Antibody Fv designs against the ribonuclease P protein component

The target, from Gammaproteobacteria: MLTPKNFSFVFDKAIPAVSNHITILARHNELETARLGITVPKKKVKNATDRNTIKRIIRESFRLRRHQLPNVDIIVIAKQGIGQLDNQEMVVQLEKLWRKLTNRCNQSAS

The starting Fv: VH: EVQLLESGGGLEQPGGSLRLSCVVSGFDFDLSDMNWVRQAPGKGLEWVAIIKFYEGKKYHADSVKGRFTISRDDSKNTLFLQMNNLRAEDTAVYYCTTVYFDPDDELLNFWGQGTLVTVSS VL: DIVMTQSPLSLPVSPGEPASISCRSTQSLYENRRNYLDWYLQKPGQSPQLLIYLASNRFSGVPDRFSGSGSGTYFTLKISRVEAEDFGVYYCVQSVHNTHTFGQGTKLEIK

Structure prediction before any mutation:
Amino acid sequence: MLTPKNFSFVFDKAIPAVSNHITILARHNELETARLGITVPKKKVKNATDRNTIKRIIRESFRLRRHQLPNVDIIVIAKQGIGQLDNQEMVVQLEKLWRKLTNRCNQSAS
Amino acid sequence: EVQLLESGGGLEQPGGSLRLSCVVSGFDFDLSDMNWVRQAPGKGLEWVAIIKFYEGKKYHADSVKGRFTISRDDSKNTLFLQMNNLRAEDTAVYYCTTVYFDPDDELLNFWGQGTLVTVSS
Amino acid sequence: DIVMTQSPLSLPVSPGEPASISCRSTQSLYENRRNYLDWYLQKPGQSPQLLIYLASNRFSGVPDRFSGSGSGTYFTLKISRVEAEDFGVYYCVQSVHNTHTFGQGTKLEIK
């Protein structure tokens, strides 16, 4: 899990992958693995049980995908309306976002 | 539909103050870094300031540091530029602008129409 | 602040001819495996429009006659064959750190 300093690091120069309900921000790290941080704001998801469910789904999706991800520190941010998704819809959005993020992180500047 | 609408420009005397606003709709303002960029009449573009969405970190060009302050109100989707101790060289069209990734498109770049600030005696 | 220097400042070109504009920075723009250098075009009476981001990536809808290249401190924008809609002022901008800096602009004009 990312620390507060790691969050600031990612946010300063993030590579984004975005859907209607989820934003993923990433930045290359100096490690040999991806790391995860999650933000589910109270303003966006008021019920604590729902916030915990969303976090659990995100962690599991990351865990299953982790070895296919580039070496990036990742922050997943829940947006307005995510609480209206069922669990399968959320998983589908996350899977698309992992692929989009990987493609963007692997793009090189010349 | 995305809109960035600047306002608050006008005529002011040297040493005076103005506050510019940029009202934003159609994208995730609270997850976007926002910029002010200016252009003096017949001149090139000059970056003025950025405010990061995370922790509201602010950075200003040396030419305006100490006189201008960028700020934001996420509850109103509004970006601000407080301009104090105005000088003639601050005369310009002021744009709010951002780069944003849309769920359907990979990268988007939005500019407002600009608001004119004129500083003269 | 990082100083960005464009060359040339004025570039007369006939339609159908190639054009090349350079941008040089006082510090490296390479960080986090990216070159933080973008190119904009501003046509008369319009807001600037993004052409190239991160040195070499074309923005959506930008024709492939535009290409960006370079790394570190020296960058080039090339137009393989100038069209009538390409005339205007071209700017490079760096965003490698917290402050941003535009170049002076290059006016692409009819010869």

The site combined a helical patch around Phe7 and Phe11, strand residues including Ile15, Pro16, Val18, Leu25 and Ile77, and a helix bearing Lys100 and Arg104. Other basic residues, including Lys13, Arg27, Lys44 and Lys79, were spread across it. Binder residues carry H: or L: for the heavy or light chain, target residues have no prefix, and numbering is sequential along each chain rather than by an antibody scheme.

All structures and binding outcomes here were computed, and none was checked by experiment. Each design was made from, and compared with, the best one so far, called the incumbent.

For H:Glu106Asp + L:Asn57Phe, predicted binding to the target was higher. The shorter acid in CDR-H3 only grazed Arg104, as the glutamate had. In CDR-L2, the phenylalanine kept a light touch on Gln107 and extended it to Ser108, while L:Asn32 gained a hydrogen bond to the Lys13 backbone. These small changes did not show which edit mattered. Both were carried forward.

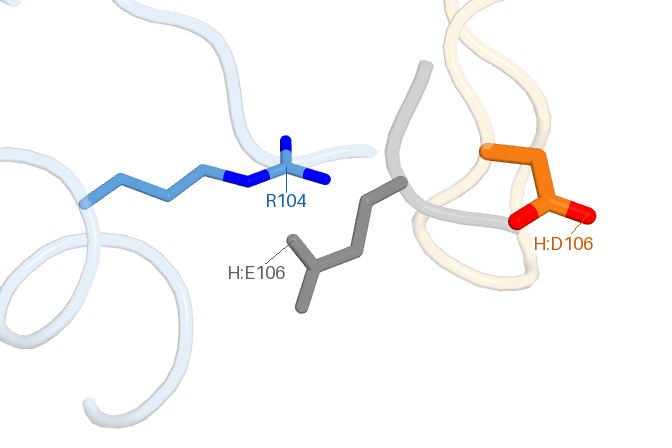
H:Glu106Asp beside Arg104, with the old side chain gray, the new one orange and the target's residues blue. Each close-up shows one of several predicted models, with close polar atoms joined by dashes; the text goes by what most predictions agree on, which may be fewer bonds.

Next, H:Tyr54Phe + L:Arg34Gln was examined. Modelled binding was essentially unaffected. Without its hydroxyl, the CDR-H2 ring still lay against Phe7, Ser8 and Phe11, suggesting that the ring supplied the useful contact. In CDR-L1, the glutamine gave up the arginine's packing on Ile15 and hydrogen bond to the Arg104 backbone, and merely brushed Ser108. The incumbent stayed.

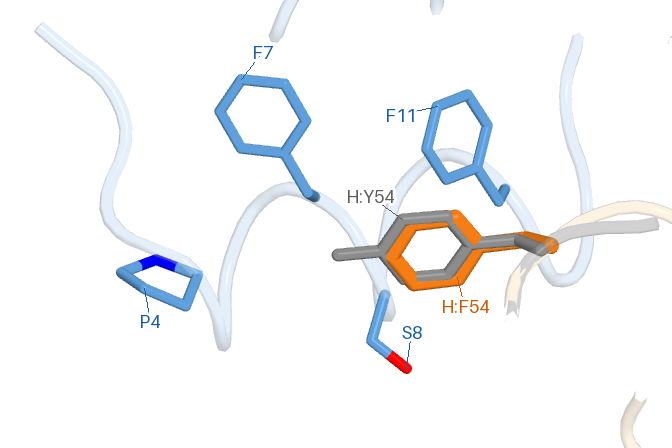
H:Tyr54Phe with Pro4, Phe7, Ser8 and Phe11.

The verdict on H:Asp28Glu + H:Asp30Asn + H:Phe101Leu + L:Tyr36Met was a severely impaired binder, as predicted. The glutamate preserved the salt bridge to Lys79, and the leucine still covered Pro16 and Val18 while also reaching Arg104. The neutral H:Asn30, however, lost the aspartate's salt bridges to Lys43 and Lys44, and the methionine hardly met Lys13, against which the tyrosine had packed. Hydrogen bonds from L:Asn32, L:Arg33 and L:Arg34 also disappeared. Lost charge pairing and a loosened CDR-L1 were both plausible causes, and none of the edits was kept.

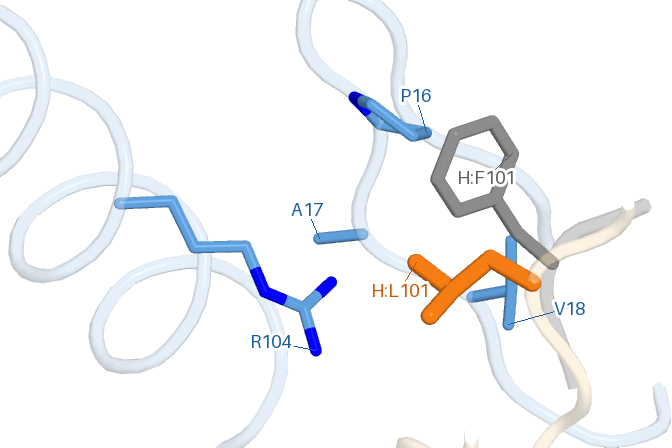
H:Phe101Leu with Pro16, Ala17, Val18 and Arg104.

With H:Phe101Pro + H:Leu108Arg on the binder, computed binding went up against the incumbent. Proline packed on Pro16 and Val18 just as phenylalanine had, so this nonpolar patch apparently did not require an aromatic ring. Neither leucine nor arginine at H:108 made lasting contact with the target. Proline restricts the backbone and may have steadied CDR-H3, but the contacts did not explain the gain or assign it to either edit. The pair entered the incumbent.

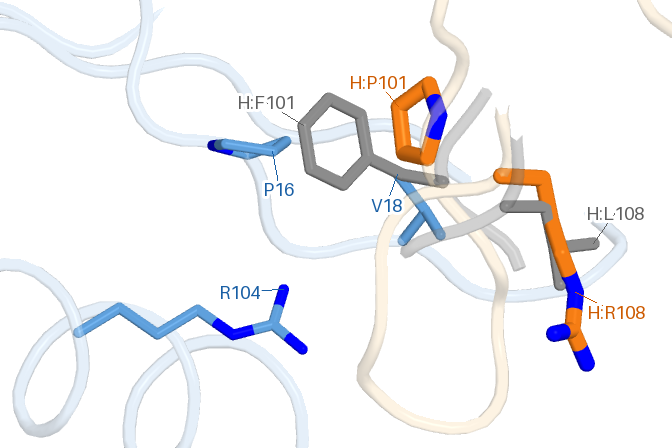
H:Phe101Pro + H:Leu108Arg with Pro16, Val18 and Arg104.

The L:Asn32Tyr + L:Arg34Gln variant was predicted to be a weaker binder than the incumbent. The asparagine had hydrogen-bonded to the Lys13 backbone and rested on Arg27, whereas the bulkier tyrosine lay against Phe9 and Glu30. The glutamine traded the arginine's hydrogen bonds to the backbone of Arg104 and Gln107 for packing on Ile15 and His28. Some contacts formed elsewhere, including one from L:His97 to Lys13, but H:Pro103 lost its backbone hydrogen bond to Lys100. The design was set aside.

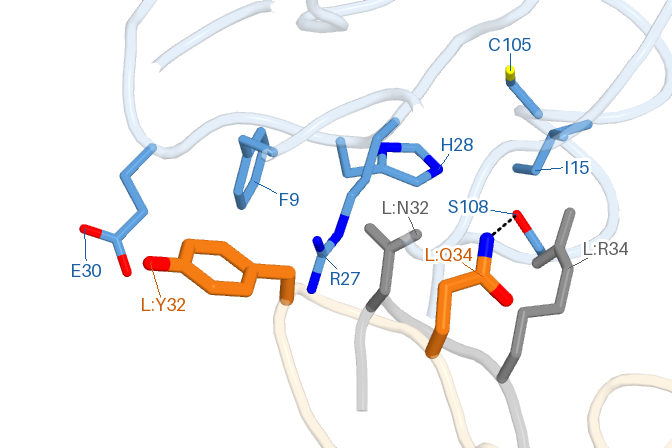
L:Asn32Tyr + L:Arg34Gln with Phe9, Ile15, Arg27, His28, Glu30, Cys105 and Ser108.

H:Tyr54Phe + H:Asp105Ser + L:Asn32His + L:Arg34Gln impaired modelled binding. H:Phe54 retained the ring's usual contacts, and L:Gln34 hydrogen-bonded to Ser108 instead of the Arg104 and Gln107 backbone. Histidine at L:32, like tyrosine, left Lys13 for Phe9 and Glu30, and a new hydrogen bond to Glu30 did not rescue the design. Serine at H:105 lost the aspartate's salt bridge and backbone hydrogen bond to Arg104. The H:Asp28 bridge to Lys79 and the H:Phe53 contact with Leu25 went too, leaving several possible causes. The incumbent was retained.

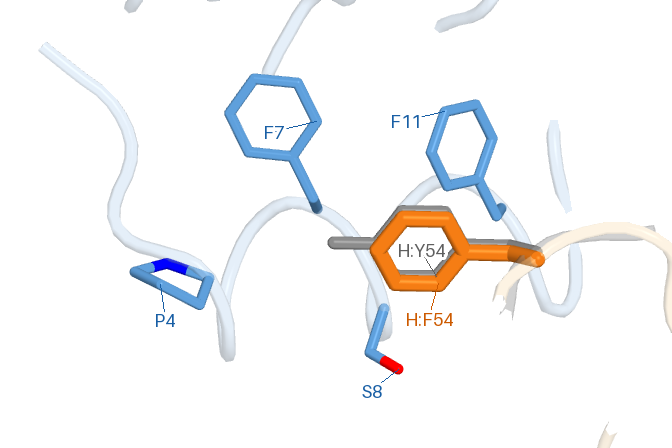
H:Tyr54Phe shown against Pro4, Phe7, Ser8 and Phe11.

For L:Arg34Gln alone, predicted binding held about steady. The hydrogen bonds to the Arg104 and Gln107 backbone gave way to a faint contact with Ala109, so they appeared dispensable. This also pointed to L:Asn32Tyr as the damaging member of the earlier pair, probably because a large ring could not take the small amide's place by the Lys13 backbone. The glutamine was not adopted here.

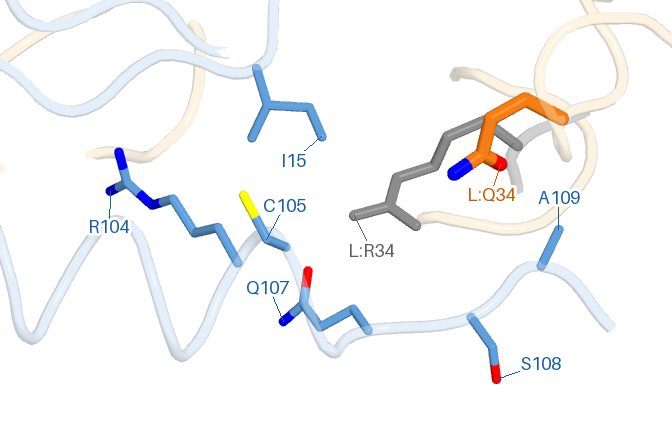
L:Arg34Gln with Ile15, Arg104, Cys105, Gln107, Ser108 and Ala109.

L:Tyr36Ser was then examined, and computed binding was diminished by it. Serine hydrogen-bonded to Lys13 but no longer packed against it. Although H:Lys57 gained a salt bridge to Asp12, L:Glu31 lost its bridge to Arg27 and L:Arg34 its bond to the Arg104 backbone. A lysine offers a long hydrocarbon stem as well as a charged tip, and serine was probably too small to cover that stem and support the surrounding loop. The tyrosine remained.

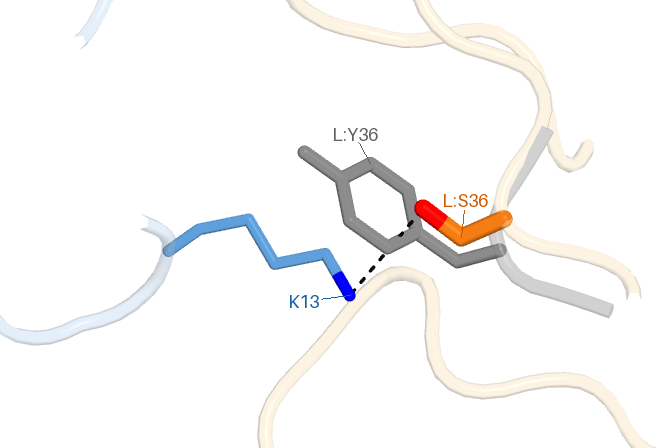
L:Tyr36Ser beside Lys13.

For the H:Asp30Gln + H:Phe53Asp variant, the prediction was a greatly impaired binder. The incumbent had a salt bridge from H:Asp30 to Lys44 and packed H:Phe53 against Phe11 and Leu25. The variant could not be placed reliably on the target, so its contacts were unknown. Removing an acid from beside a lysine and putting one against a hydrophobic patch could each have been costly. Both edits were dropped.

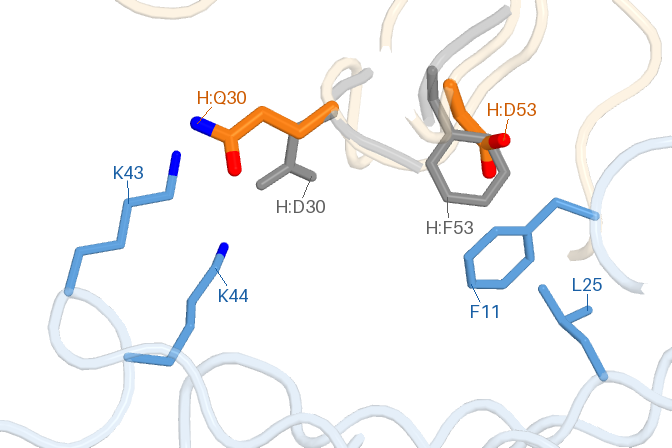
H:Asp30Gln + H:Phe53Asp laid onto the earlier design's pose, with Phe11, Leu25, Lys43 and Lys44.

With L:Asn35Val on the binder, expected binding was about flat against the incumbent. Both side chains only skimmed Ala109, which suggested that this CDR-L1 position was too peripheral for the change in polarity to matter. The asparagine stayed.

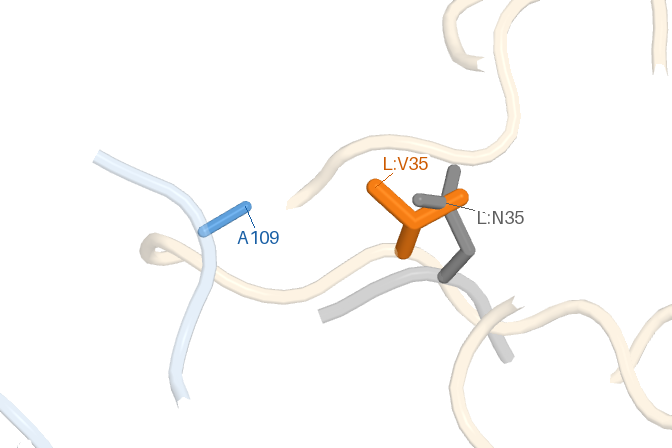
L:Asn35Val beside Ala109.

The H:Tyr54Phe + H:Pro101Arg + L:Asn32Tyr + L:Arg34Gln variant was a far weaker predicted binder than the incumbent. H:Phe54 kept its packing, L:Gln34 settled against Ser108, and L:Tyr32 again lacked the bond to the Lys13 backbone. The arginine at H:101 still covered Pro16 and Val18 but brought a positive charge close to Arg104. H:Pro103 came away from Val18 and Ser19, and H:Phe53 from Leu25, although H:Asp105 found the Val18 backbone. Charge repulsion may have compounded the problem at L:32, though the arginine was not tested alone. Nothing was carried forward.

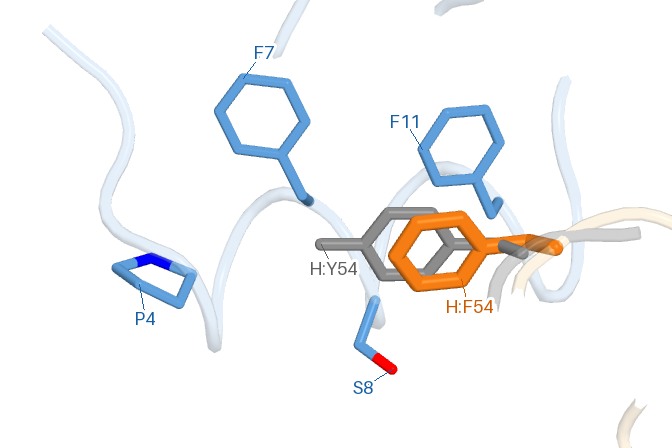
H:Tyr54Phe alongside Pro4, Phe7, Ser8 and Phe11.

H:Tyr54Phe + H:Tyr100Val + L:Arg34Gln + L:Tyr36Asn improved modelled binding. The asparagine at L:36 both hydrogen-bonded to Lys13 and packed on it, combining what serine and tyrosine had done separately. H:Phe54 held the same patch as before, L:Gln34 exchanged the arginine's hydrogen bonds for packing on Ile15, and H:100 had no persistent target contact with either side chain. H:Phe53 also reached Ile77, and H:Lys57 formed a salt bridge with Asp12. The edits at H:54 and L:34 had been neutral together earlier, which hinted at L:Asn36 or an indirect effect of H:Val100 without separating them. All four entered the incumbent.

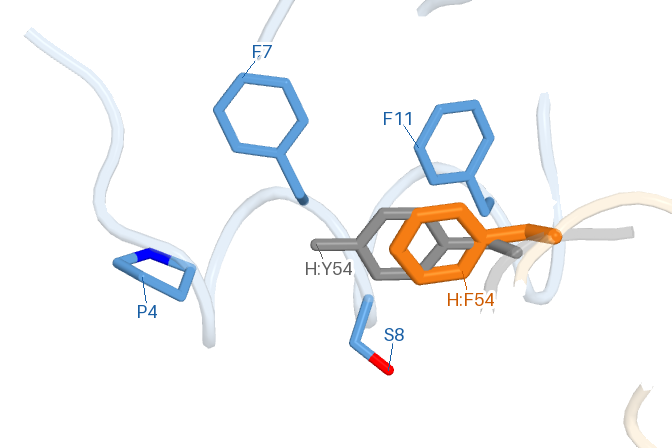
H:Tyr54Phe next to Pro4, Phe7, Ser8 and Phe11.

For H:Phe54Trp, predicted binding was higher. Tryptophan met the same Phe7, Ser8 and Phe11, and its larger ring system probably covered them more fully than tyrosine or phenylalanine had. In the light chain, L:Arg33 gained a backbone hydrogen bond to Ser108 and L:Gln34 packed on that residue, while L:Phe57 slipped off Gln107. As the only edit, the tryptophan could be credited with the gain, and it was kept.

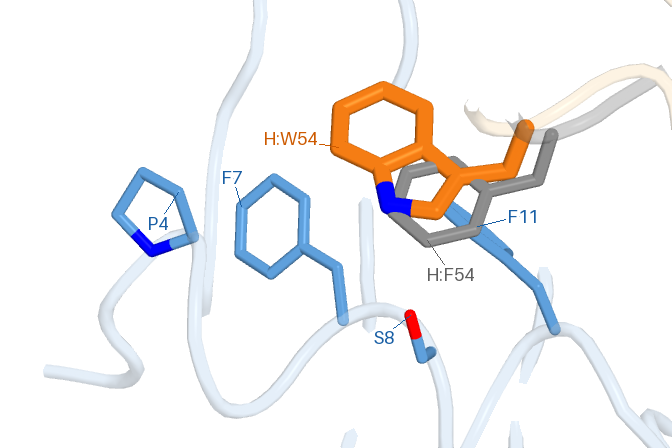
H:Phe54Trp with Pro4, Phe7, Ser8 and Phe11.

When H:Asp28Phe + L:Tyr30Phe was examined, computed binding was sharply diminished. The phenylalanine in CDR-H1 packed on Lys79 but could not replace the salt bridge that aspartate and glutamate had each made. L:Phe30 pressed more closely on Ala109 than the tyrosine had, and L:Phe57 regained Gln107, but L:Asn32 lost its packing on Ile15. The missing charge pair was a likely cause, though a contribution from L:30 could not be excluded. Neither edit was kept.

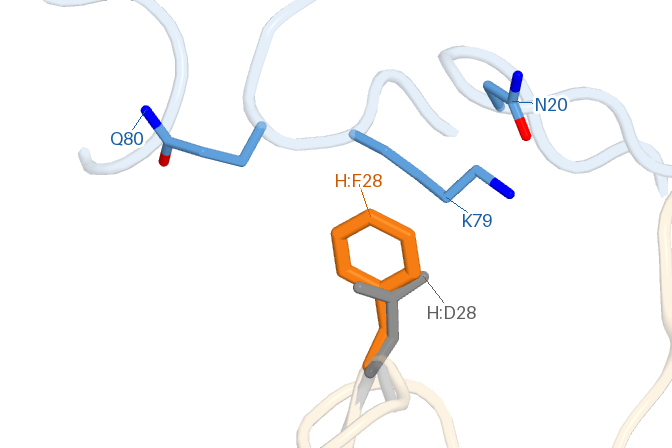
H:Asp28Phe with Asn20, Lys79 and Gln80.

The best design overall was the one that introduced H:Trp54. Relative to the start, it carried H:Tyr54Trp + H:Tyr100Val + H:Phe101Pro + H:Glu106Asp + H:Leu108Arg + L:Arg34Gln + L:Tyr36Asn + L:Asn57Phe. It was predicted to bind far better than the starting Fv, with a confidently modelled interface.

Its sequence: VH: EVQLLESGGGLEQPGGSLRLSCVVSGFDFDLSDMNWVRQAPGKGLEWVAIIKFWEGKKYHADSVKGRFTISRDDSKNTLFLQMNNLRAEDTAVYYCTTVVPDPDDDLRNFWGQGTLVTVSS VL: DIVMTQSPLSLPVSPGEPASISCRSTQSLYENRQNNLDWYLQKPGQSPQLLIYLASFRFSGVPDRFSGSGSGTYFTLKISRVEAEDFGVYYCVQSVHNTHTFGQGTKLEIK

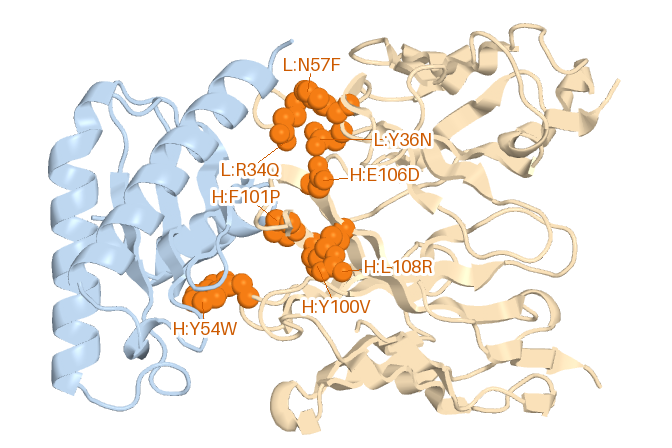
The whole final complex, with the target pale blue, the binder pale orange and the side chains that differ from the start as orange spheres.

Taken together, the predictions favored hydrophobic contacts flanked by acids facing the target's basic residues. CDR-H2 did best with tryptophan at H:54 over Phe7, Ser8 and Phe11, and with phenylalanine retained at H:53 against Phe11, Leu25 and Ile77. In CDR-H3, prolines at H:101 and H:103 covered the stretch around Pro16, Val18 and Ser19. The best design kept H:Asp28 opposite Lys79, H:Asp30 opposite Lys44 and L:Glu31 opposite Arg27. In CDR-L1, the predictions favored a compact amide at L:32, where asparagine finally bonded to the backbone of Lys13, Ala26 and His28, and a side chain at L:36 able to pack on Lys13, as tyrosine and asparagine did. L:34 and L:35 tolerated the substitutions tried.

The clearest things to avoid, by these predictions, were a bulky ring at L:32 and a side chain as small as serine at L:36. Removing the acid at H:28, H:30 or H:105, placing an acid at H:53 and putting a positive charge at H:101 near Arg104 also accompanied weaker predicted binding, although each was seen only alongside other edits.